The target is an HPr family phosphocarrier protein from a Betaproteobacteria bacterium, and the binder is a helical minibinder of 69 residues.

Target sequence: MQTRLIELTNRLGLHARACAKIVRVASQFRCNISLVWNGRCASASSIMAVMLLAASVGATIRVETSGPDEAEAMTAMVELIAGQFGEDR

Starting binder sequence: QNRMQRFLRRLKRANRDSPIIQRVGSNYRELVKEDPSYASRAEFRDARRALEQYGRETGDRRLLALLAQ

The site centres on the target's hydrophobic Ile47, Met48, Met51 and Leu52, bordered by His15, Ala16, Arg17, Ala20 and Arg40. Nothing here is measured; all structures and effects are predicted. Each candidate edits the working design, the best binder so far.

## Candidate 1

Problem: Are p.Glu43Asp and p.Arg61Pro likely to strengthen binding?

Solution: No, they are probably neutral. Binder Glu43 rests against target Ile47 and Met48, while binder Arg61 has no lasting contact. The candidate cannot be placed reliably, so its contacts are unknown. Neither edit is kept.

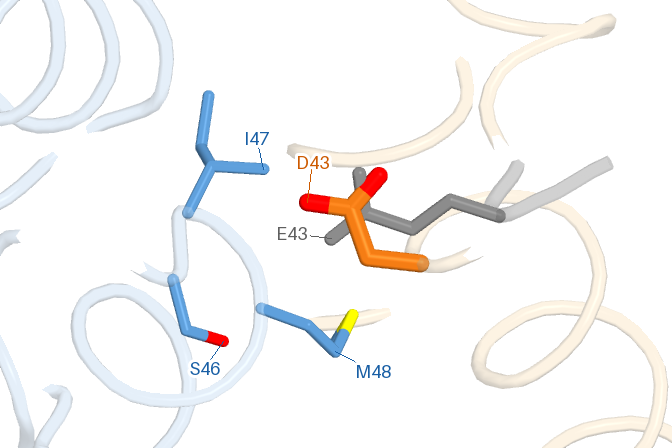
The edit p.Glu43Asp with target Ser46, Ile47 and Met48 (old side chain gray, new orange, target blue). These views use one predicted model apiece and draw its polar contacts as dashes; only those that persist from model to model count as bonds in the text.

## Candidate 2

Problem: Would you expect p.Glu30Ser to destabilise the complex?

Solution: No, stability likely stays the same. Either side chain only grazes target Ala16, which may be why the charge is dispensable. New hydrogen bonds elsewhere, to target Ser46 and the Leu12 backbone, bring no evident benefit. The edit is dropped.

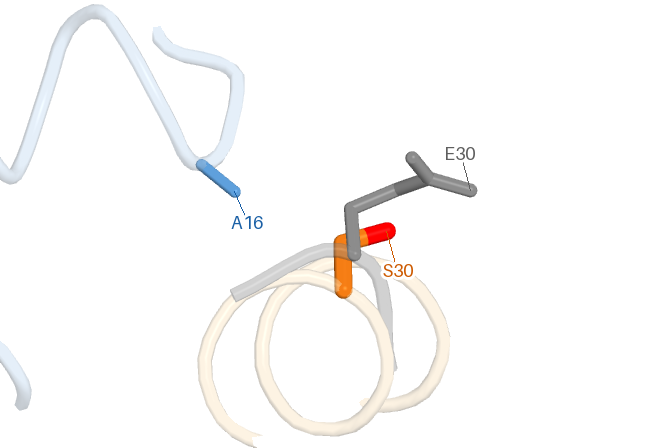
The edit p.Glu30Ser with target Ala16.

## Candidate 3

Problem: What's the likely effect of p.Phe7Leu with p.Leu31Glu?

Solution: Likely a loss in binding. Binder Phe7 covers target Met48 and Leu52, and binder Leu31 meets target Ala16 and Ile47. The new pose is uncertain, but a carboxylate could be costly among nonpolar neighbours. Both edits are discarded.

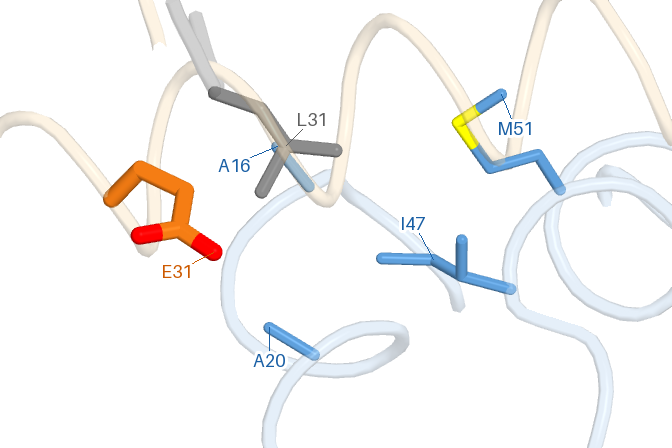
The edit p.Leu31Glu, overlaid on the working pose, with target Ala16, Ala20, Ile47 and Met51.

## Candidate 4

Problem: Do p.Asn27Gln and p.Leu31Arg leave binding intact?

Solution: No, they are predicted to impair it. On helix 2, binder Asn27 hydrogen-bonds to the backbone of target Leu14 and Ala16. Lengthening it might disturb those bonds, or arginine might suit the leucine's nonpolar spot poorly. No dependable pose settles this, and neither edit stays.

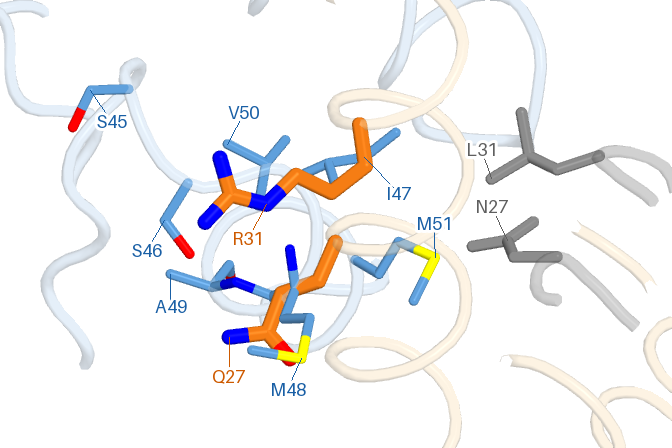
The edits p.Asn27Gln and p.Leu31Arg, overlaid on the working pose, with target Ser45 through Met51.

## Candidate 5

Problem: Hypothetically, would p.Glu30Met with p.Leu31Lys make binding worse or better?

Solution: Worse, by prediction, so both are dropped. The new contacts are unresolved, but every charged replacement for binder Leu31 has accompanied a loss, suggesting that target Ala16 and Ile47 prefer a hydrophobic partner.

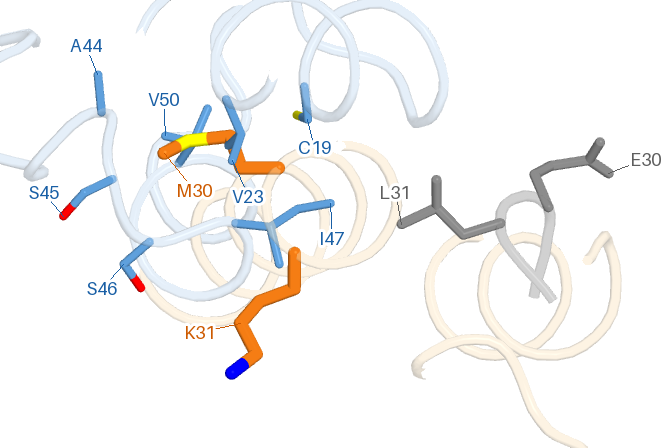
The edits p.Glu30Met and p.Leu31Lys, overlaid on the working pose, with target Cys19, Val23, Ile47 and Val50.

## Candidate 6

Problem: Are p.Leu11Val and p.Val24Asp likely to strengthen binding?

Solution: No, they probably weaken it. Binder Leu11 and Val24 both touch target Leu52, and the valine also meets target Met51. Burying aspartate there is a plausible cost, though the pose is unclear and shortening the leucine could contribute. Neither is kept.

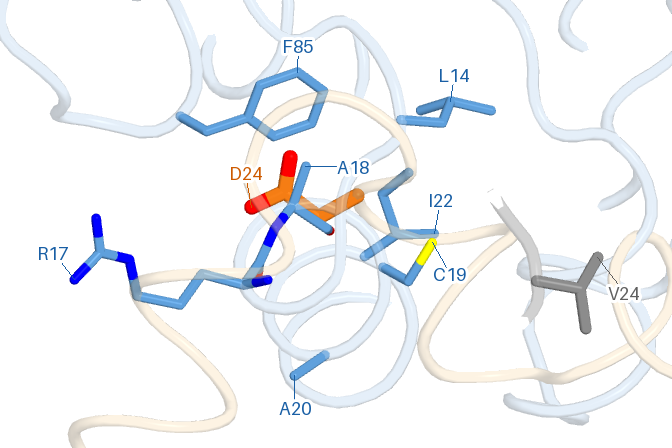
The edit p.Val24Asp, overlaid on the working pose, with target Leu14, Arg17, Ala20 and Phe85.

## Candidate 7

Problem: Would you expect p.Ser18Trp to destabilise the complex?

Solution: Yes, the complex is likely destabilised. Binder Ser18 lies in a loop, brushing target Asn38 and Arg40. A bulky indole may crowd this edge or strain the loop, though no reliable structure shows it. Serine stays.

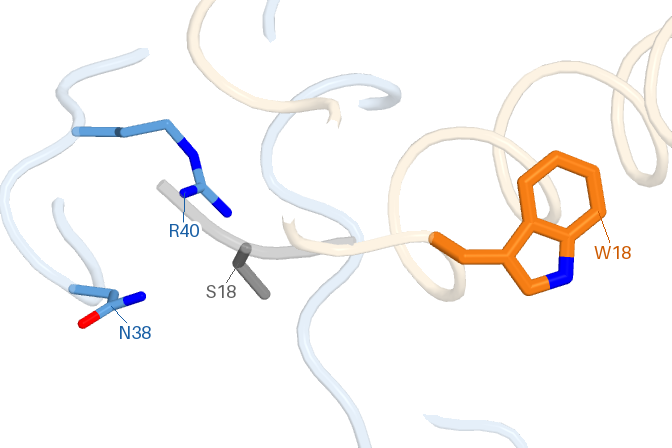
The edit p.Ser18Trp, overlaid on the working pose, with target Asn38 and Arg40.

## Candidate 8

Problem: What's the likely effect of p.Glu30Phe with p.Glu43Asp?

Solution: Likely no real change. The geometry is uncertain, but binder position 30 seems too peripheral for a ring to help, and the shorter acid again appears tolerated. The working design stands.

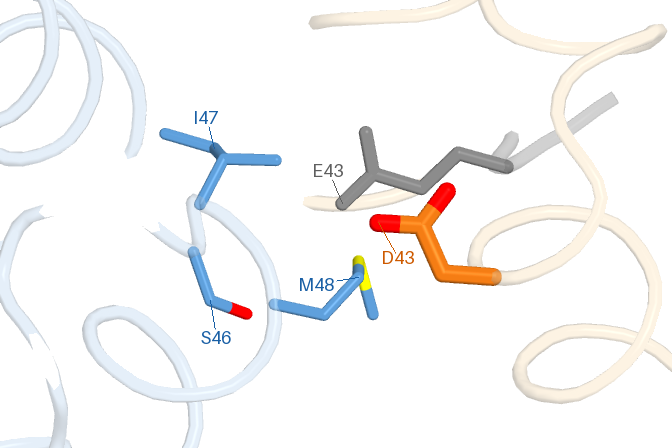
The edit p.Glu43Asp with target Ser46, Ile47 and Met48.

## Candidate 9

Problem: Do p.Ser18Gln and p.Glu34His leave binding intact?

Solution: Yes, predicted binding is essentially untouched. The glutamine reaches target Trp37, while the histidine gives up a salt bridge to target Arg17. These changes, with some reshuffled hydrogen bonds, may cancel out. Neither edit is adopted.

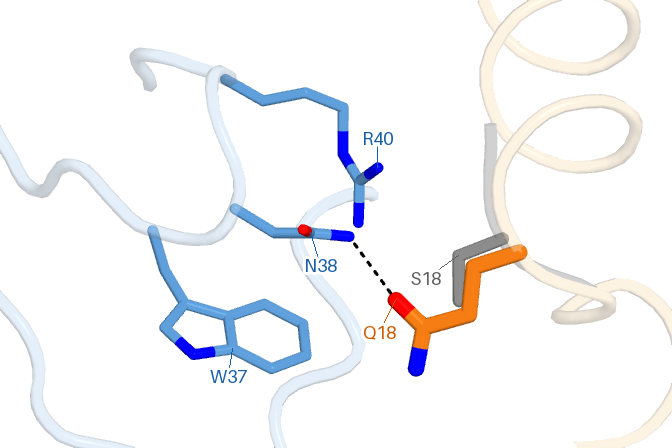
The edit p.Ser18Gln with target Trp37, Asn38 and Arg40.

## Candidate 10

Problem: Hypothetically, would p.Phe7Leu alone make binding worse or better?

Solution: Probably neither. Although the leucine's placement is unknown, the ring against target Met48 and Leu52 seems dispensable. This points to p.Leu31Glu as the trouble in candidate 3. The working design is unchanged.

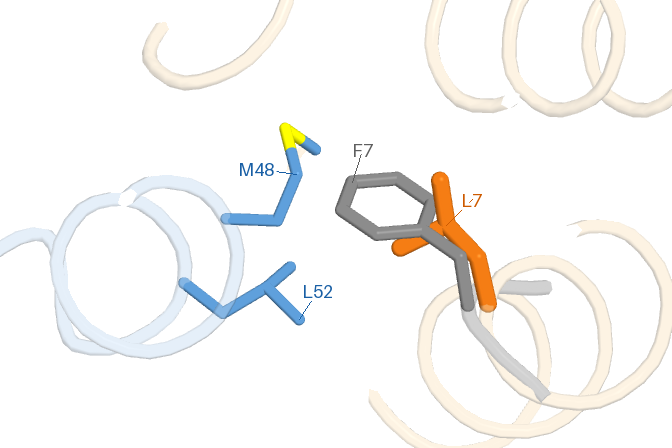
The edit p.Phe7Leu with target Met48 and Leu52.

## Candidate 11

Problem: Are p.Asn27Gln and p.Leu31Phe likely to strengthen binding?

Solution: Yes, likely by a large margin, and both enter the working design. Binder Phe31 keeps target Ala16 and Ile47 and adds Ala20. Binder Gln27 lies against target Ala16 and Met51 without the earlier backbone hydrogen bonds.

The pose shifts: binder Phe7 and Leu11 on helix 1 lose their packing, binder Val24 gains target Met48, and binder Tyr28 gains target Ile47 and Met48. Candidate 4 shares the glutamine, so phenylalanine evidently suits position 31 better than arginine, perhaps by covering nonpolar surface. Neither edit is tested alone, however.

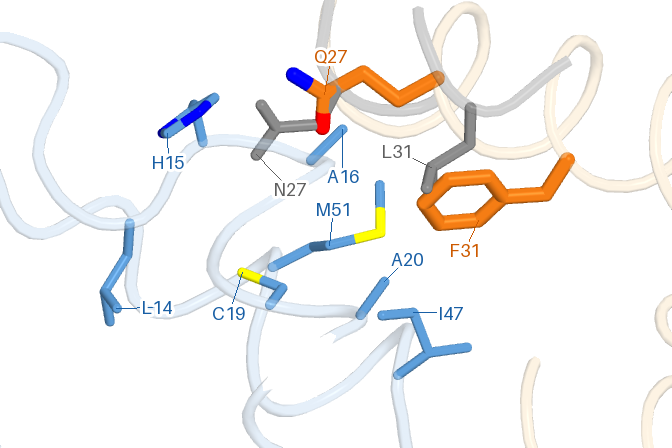
The edits p.Asn27Gln and p.Leu31Phe with target Ala16, Ala20, Ile47 and Met51.

## Candidate 12

Problem: Would you expect p.Tyr28Lys to destabilise the complex?

Solution: Yes, likely severely, so tyrosine stays. Its ring lies on target Ile47 and Met48. Lysine yields no trustworthy pose, but presumably brings an unpaired charge onto that greasy patch.

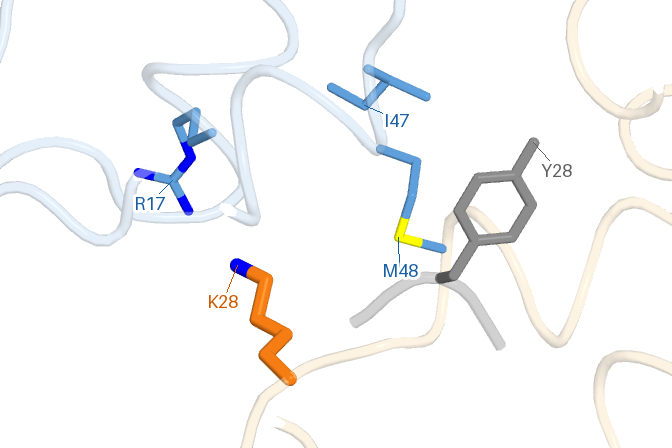
The edit p.Tyr28Lys, overlaid on the working pose, with target Arg17, Ile47 and Met48.

## Candidate 13

Problem: What's the likely effect of p.Ala50Asn with p.Leu51Arg?

Solution: Likely a large loss in binding. On helix 3, binder Ala50 meets target Met48 and Ala49, and binder Leu51 meets target Met48 and Leu52. Larger, polar replacements may spoil this hydrophobic fit, though their contacts are unresolved. Both are discarded.

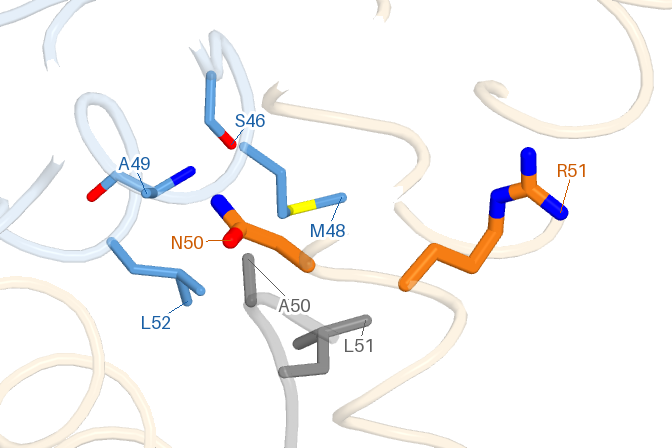
The edits p.Ala50Asn and p.Leu51Arg, overlaid on the working pose, with target Ser46, Met48, Ala49 and Leu52.

## Candidate 14

Problem: Does p.Leu51Tyr leave binding intact?

Solution: Yes, modelled binding is about the same. Tyrosine still covers target Met48 and Leu52, suggesting that a ring can do leucine's job. Binder Met4 and Leu8 gain contact with target Met48 as binder Ala50 loses it. Leucine is retained.

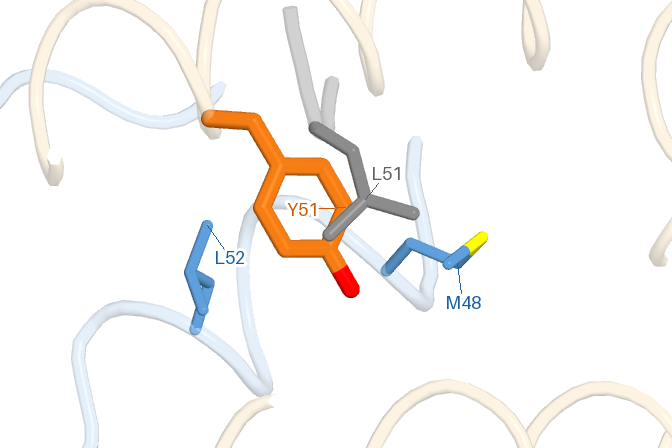
The edit p.Leu51Tyr with target Met48 and Leu52.

## Candidate 15

Problem: Hypothetically, would p.Gln27Lys with p.Leu51Met make binding worse or better?

Solution: Far worse, by prediction, and neither is kept. Methionine preserves leucine's hydrophobic character, so suspicion falls on lysine's charge near target Ala16 and Met51. With paired edits and an uncertain pose, that remains an inference.

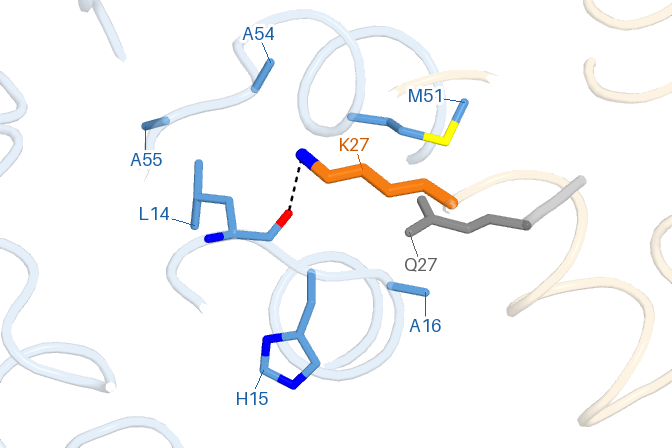
The edit p.Gln27Lys with target Leu14, His15, Ala16 and Met51.

## Candidate 16

Problem: Are p.Gln27Glu and p.Ala47Pro likely to strengthen binding?

Solution: No, they probably weaken it greatly. The glutamate hydrogen-bonds to the target's Ala16 backbone, but proline only skims target Met48, where alanine sat closely. Binder Val24 and Tyr28 also lose hydrophobic contacts. Proline may distort helix 3, and partly burying the acid may add a cost. Both are dropped.

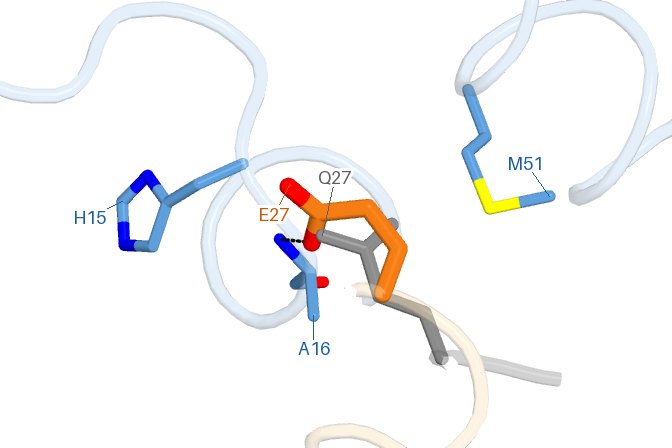
The edit p.Gln27Glu with target His15, Ala16 and Met51.

## Candidate 17

Problem: Would you expect p.Phe31Val with p.Tyr54Asp to destabilise the complex?

Solution: Yes, likely by a wide margin. The valine no longer reaches target Ala20, and the aspartate loses target Arg40 while leaving a charge beside target Leu52. Either missing ring could explain the loss, and neither edit stays.

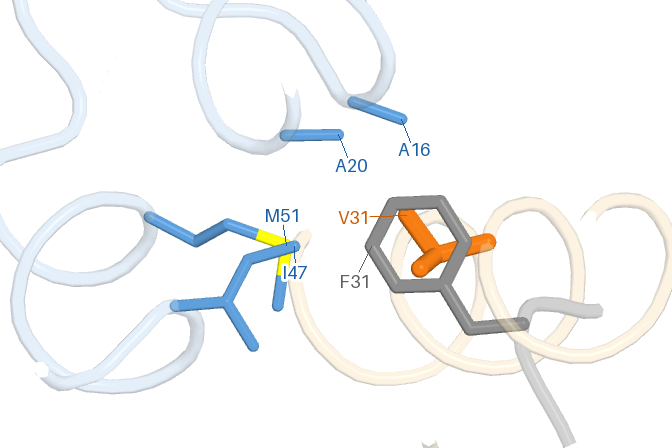
The edit p.Phe31Val with target Ala16, Ala20, Ile47 and Met51.

## Candidate 18

Problem: What's the likely effect of p.Tyr28Leu?

Solution: Likely a gain in binding, and it joins the working design. Leucine keeps target Ile47 and trades target Met48 for Met51. Binder Glu34 regains its salt bridge to target Arg17, and binder Tyr38 reaches target Ala20. The smaller hydrophobic side chain may let helix 2 settle more comfortably.

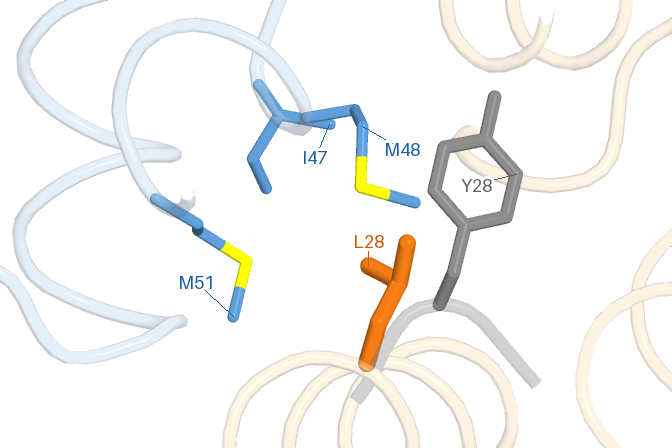
The edit p.Tyr28Leu with target Ile47, Met48 and Met51.

## Candidate 19

Problem: Do p.Gln27Ser and p.Gln53Arg leave binding intact?

Solution: Yes, and they are predicted to improve it, so both are kept. Binder Gln27 by now hydrogen-bonds to the target's Ala16 backbone; serine preserves that bond while shedding contact with target His15 and Met51. Binder Arg53 just brushes target Cys41, where glutamine had no stable contact. Serine may be cheaper to hold in place, but the contacts do not clearly explain the gain or assign it to either edit.

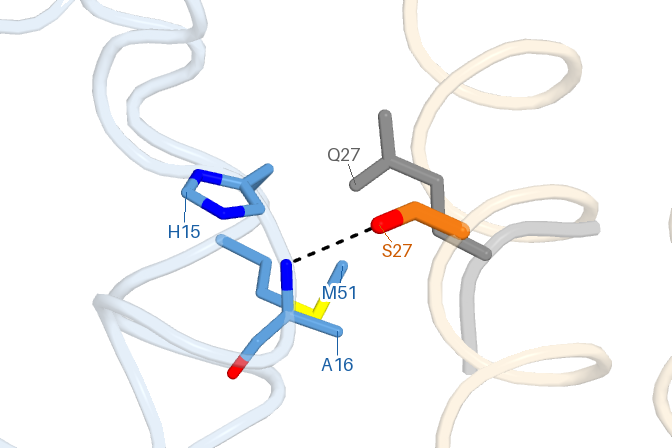
The edit p.Gln27Ser with target His15, Ala16 and Met51.

## What the target wants

Candidate 19 is the best overall, predicted to bind far better than the start, with a confidently modelled interface. Its net edits are p.Asn27Ser, p.Tyr28Leu, p.Leu31Phe and p.Gln53Arg.

Final binder sequence: QNRMQRFLRRLKRANRDSPIIQRVGSSLREFVKEDPSYASRAEFRDARRALERYGRETGDRRLLALLAQ

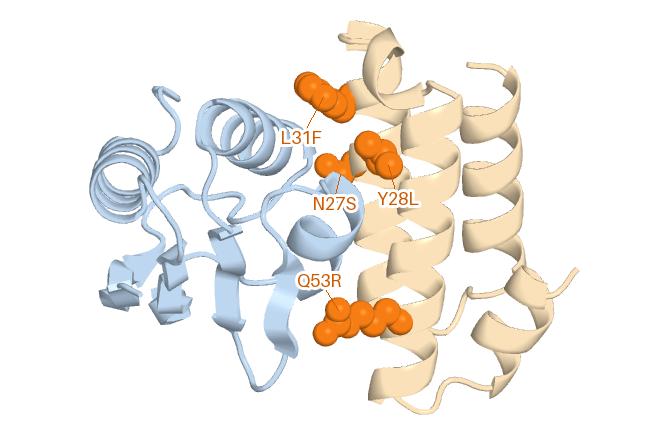
The final complex, with the target pale blue, the binder pale orange and side chains that differ from the start as orange spheres.

The predictions favor a hydrophobic face on helices 2 and 3. Binder Val24, Leu28 and Leu51 cover the target's Met48, Met51 and Leu52 patch, with small alanines at binder positions 47 and 50 fitting against target Met48. Aromatic rings appear to suit the flanks: binder Phe31 over target Ala16, Arg17 and Ala20, binder Tyr38 on target Ala20 and Ile47, and binder Tyr54 on target Arg40 and Leu52.

Polar groups are favored where they find partners. The uncharged binder Ser27 bonds to the target's Ala16 backbone, binder Asp46 bonds to target Ser46, and binder Glu34 and Glu57 pair with target Arg17 and Arg40, respectively. Although much of the evidence comes from paired edits, the predictions argue against charge at binder positions 24, 27, 28, 31, 51 and 54, proline at 47 and tryptophan at 18.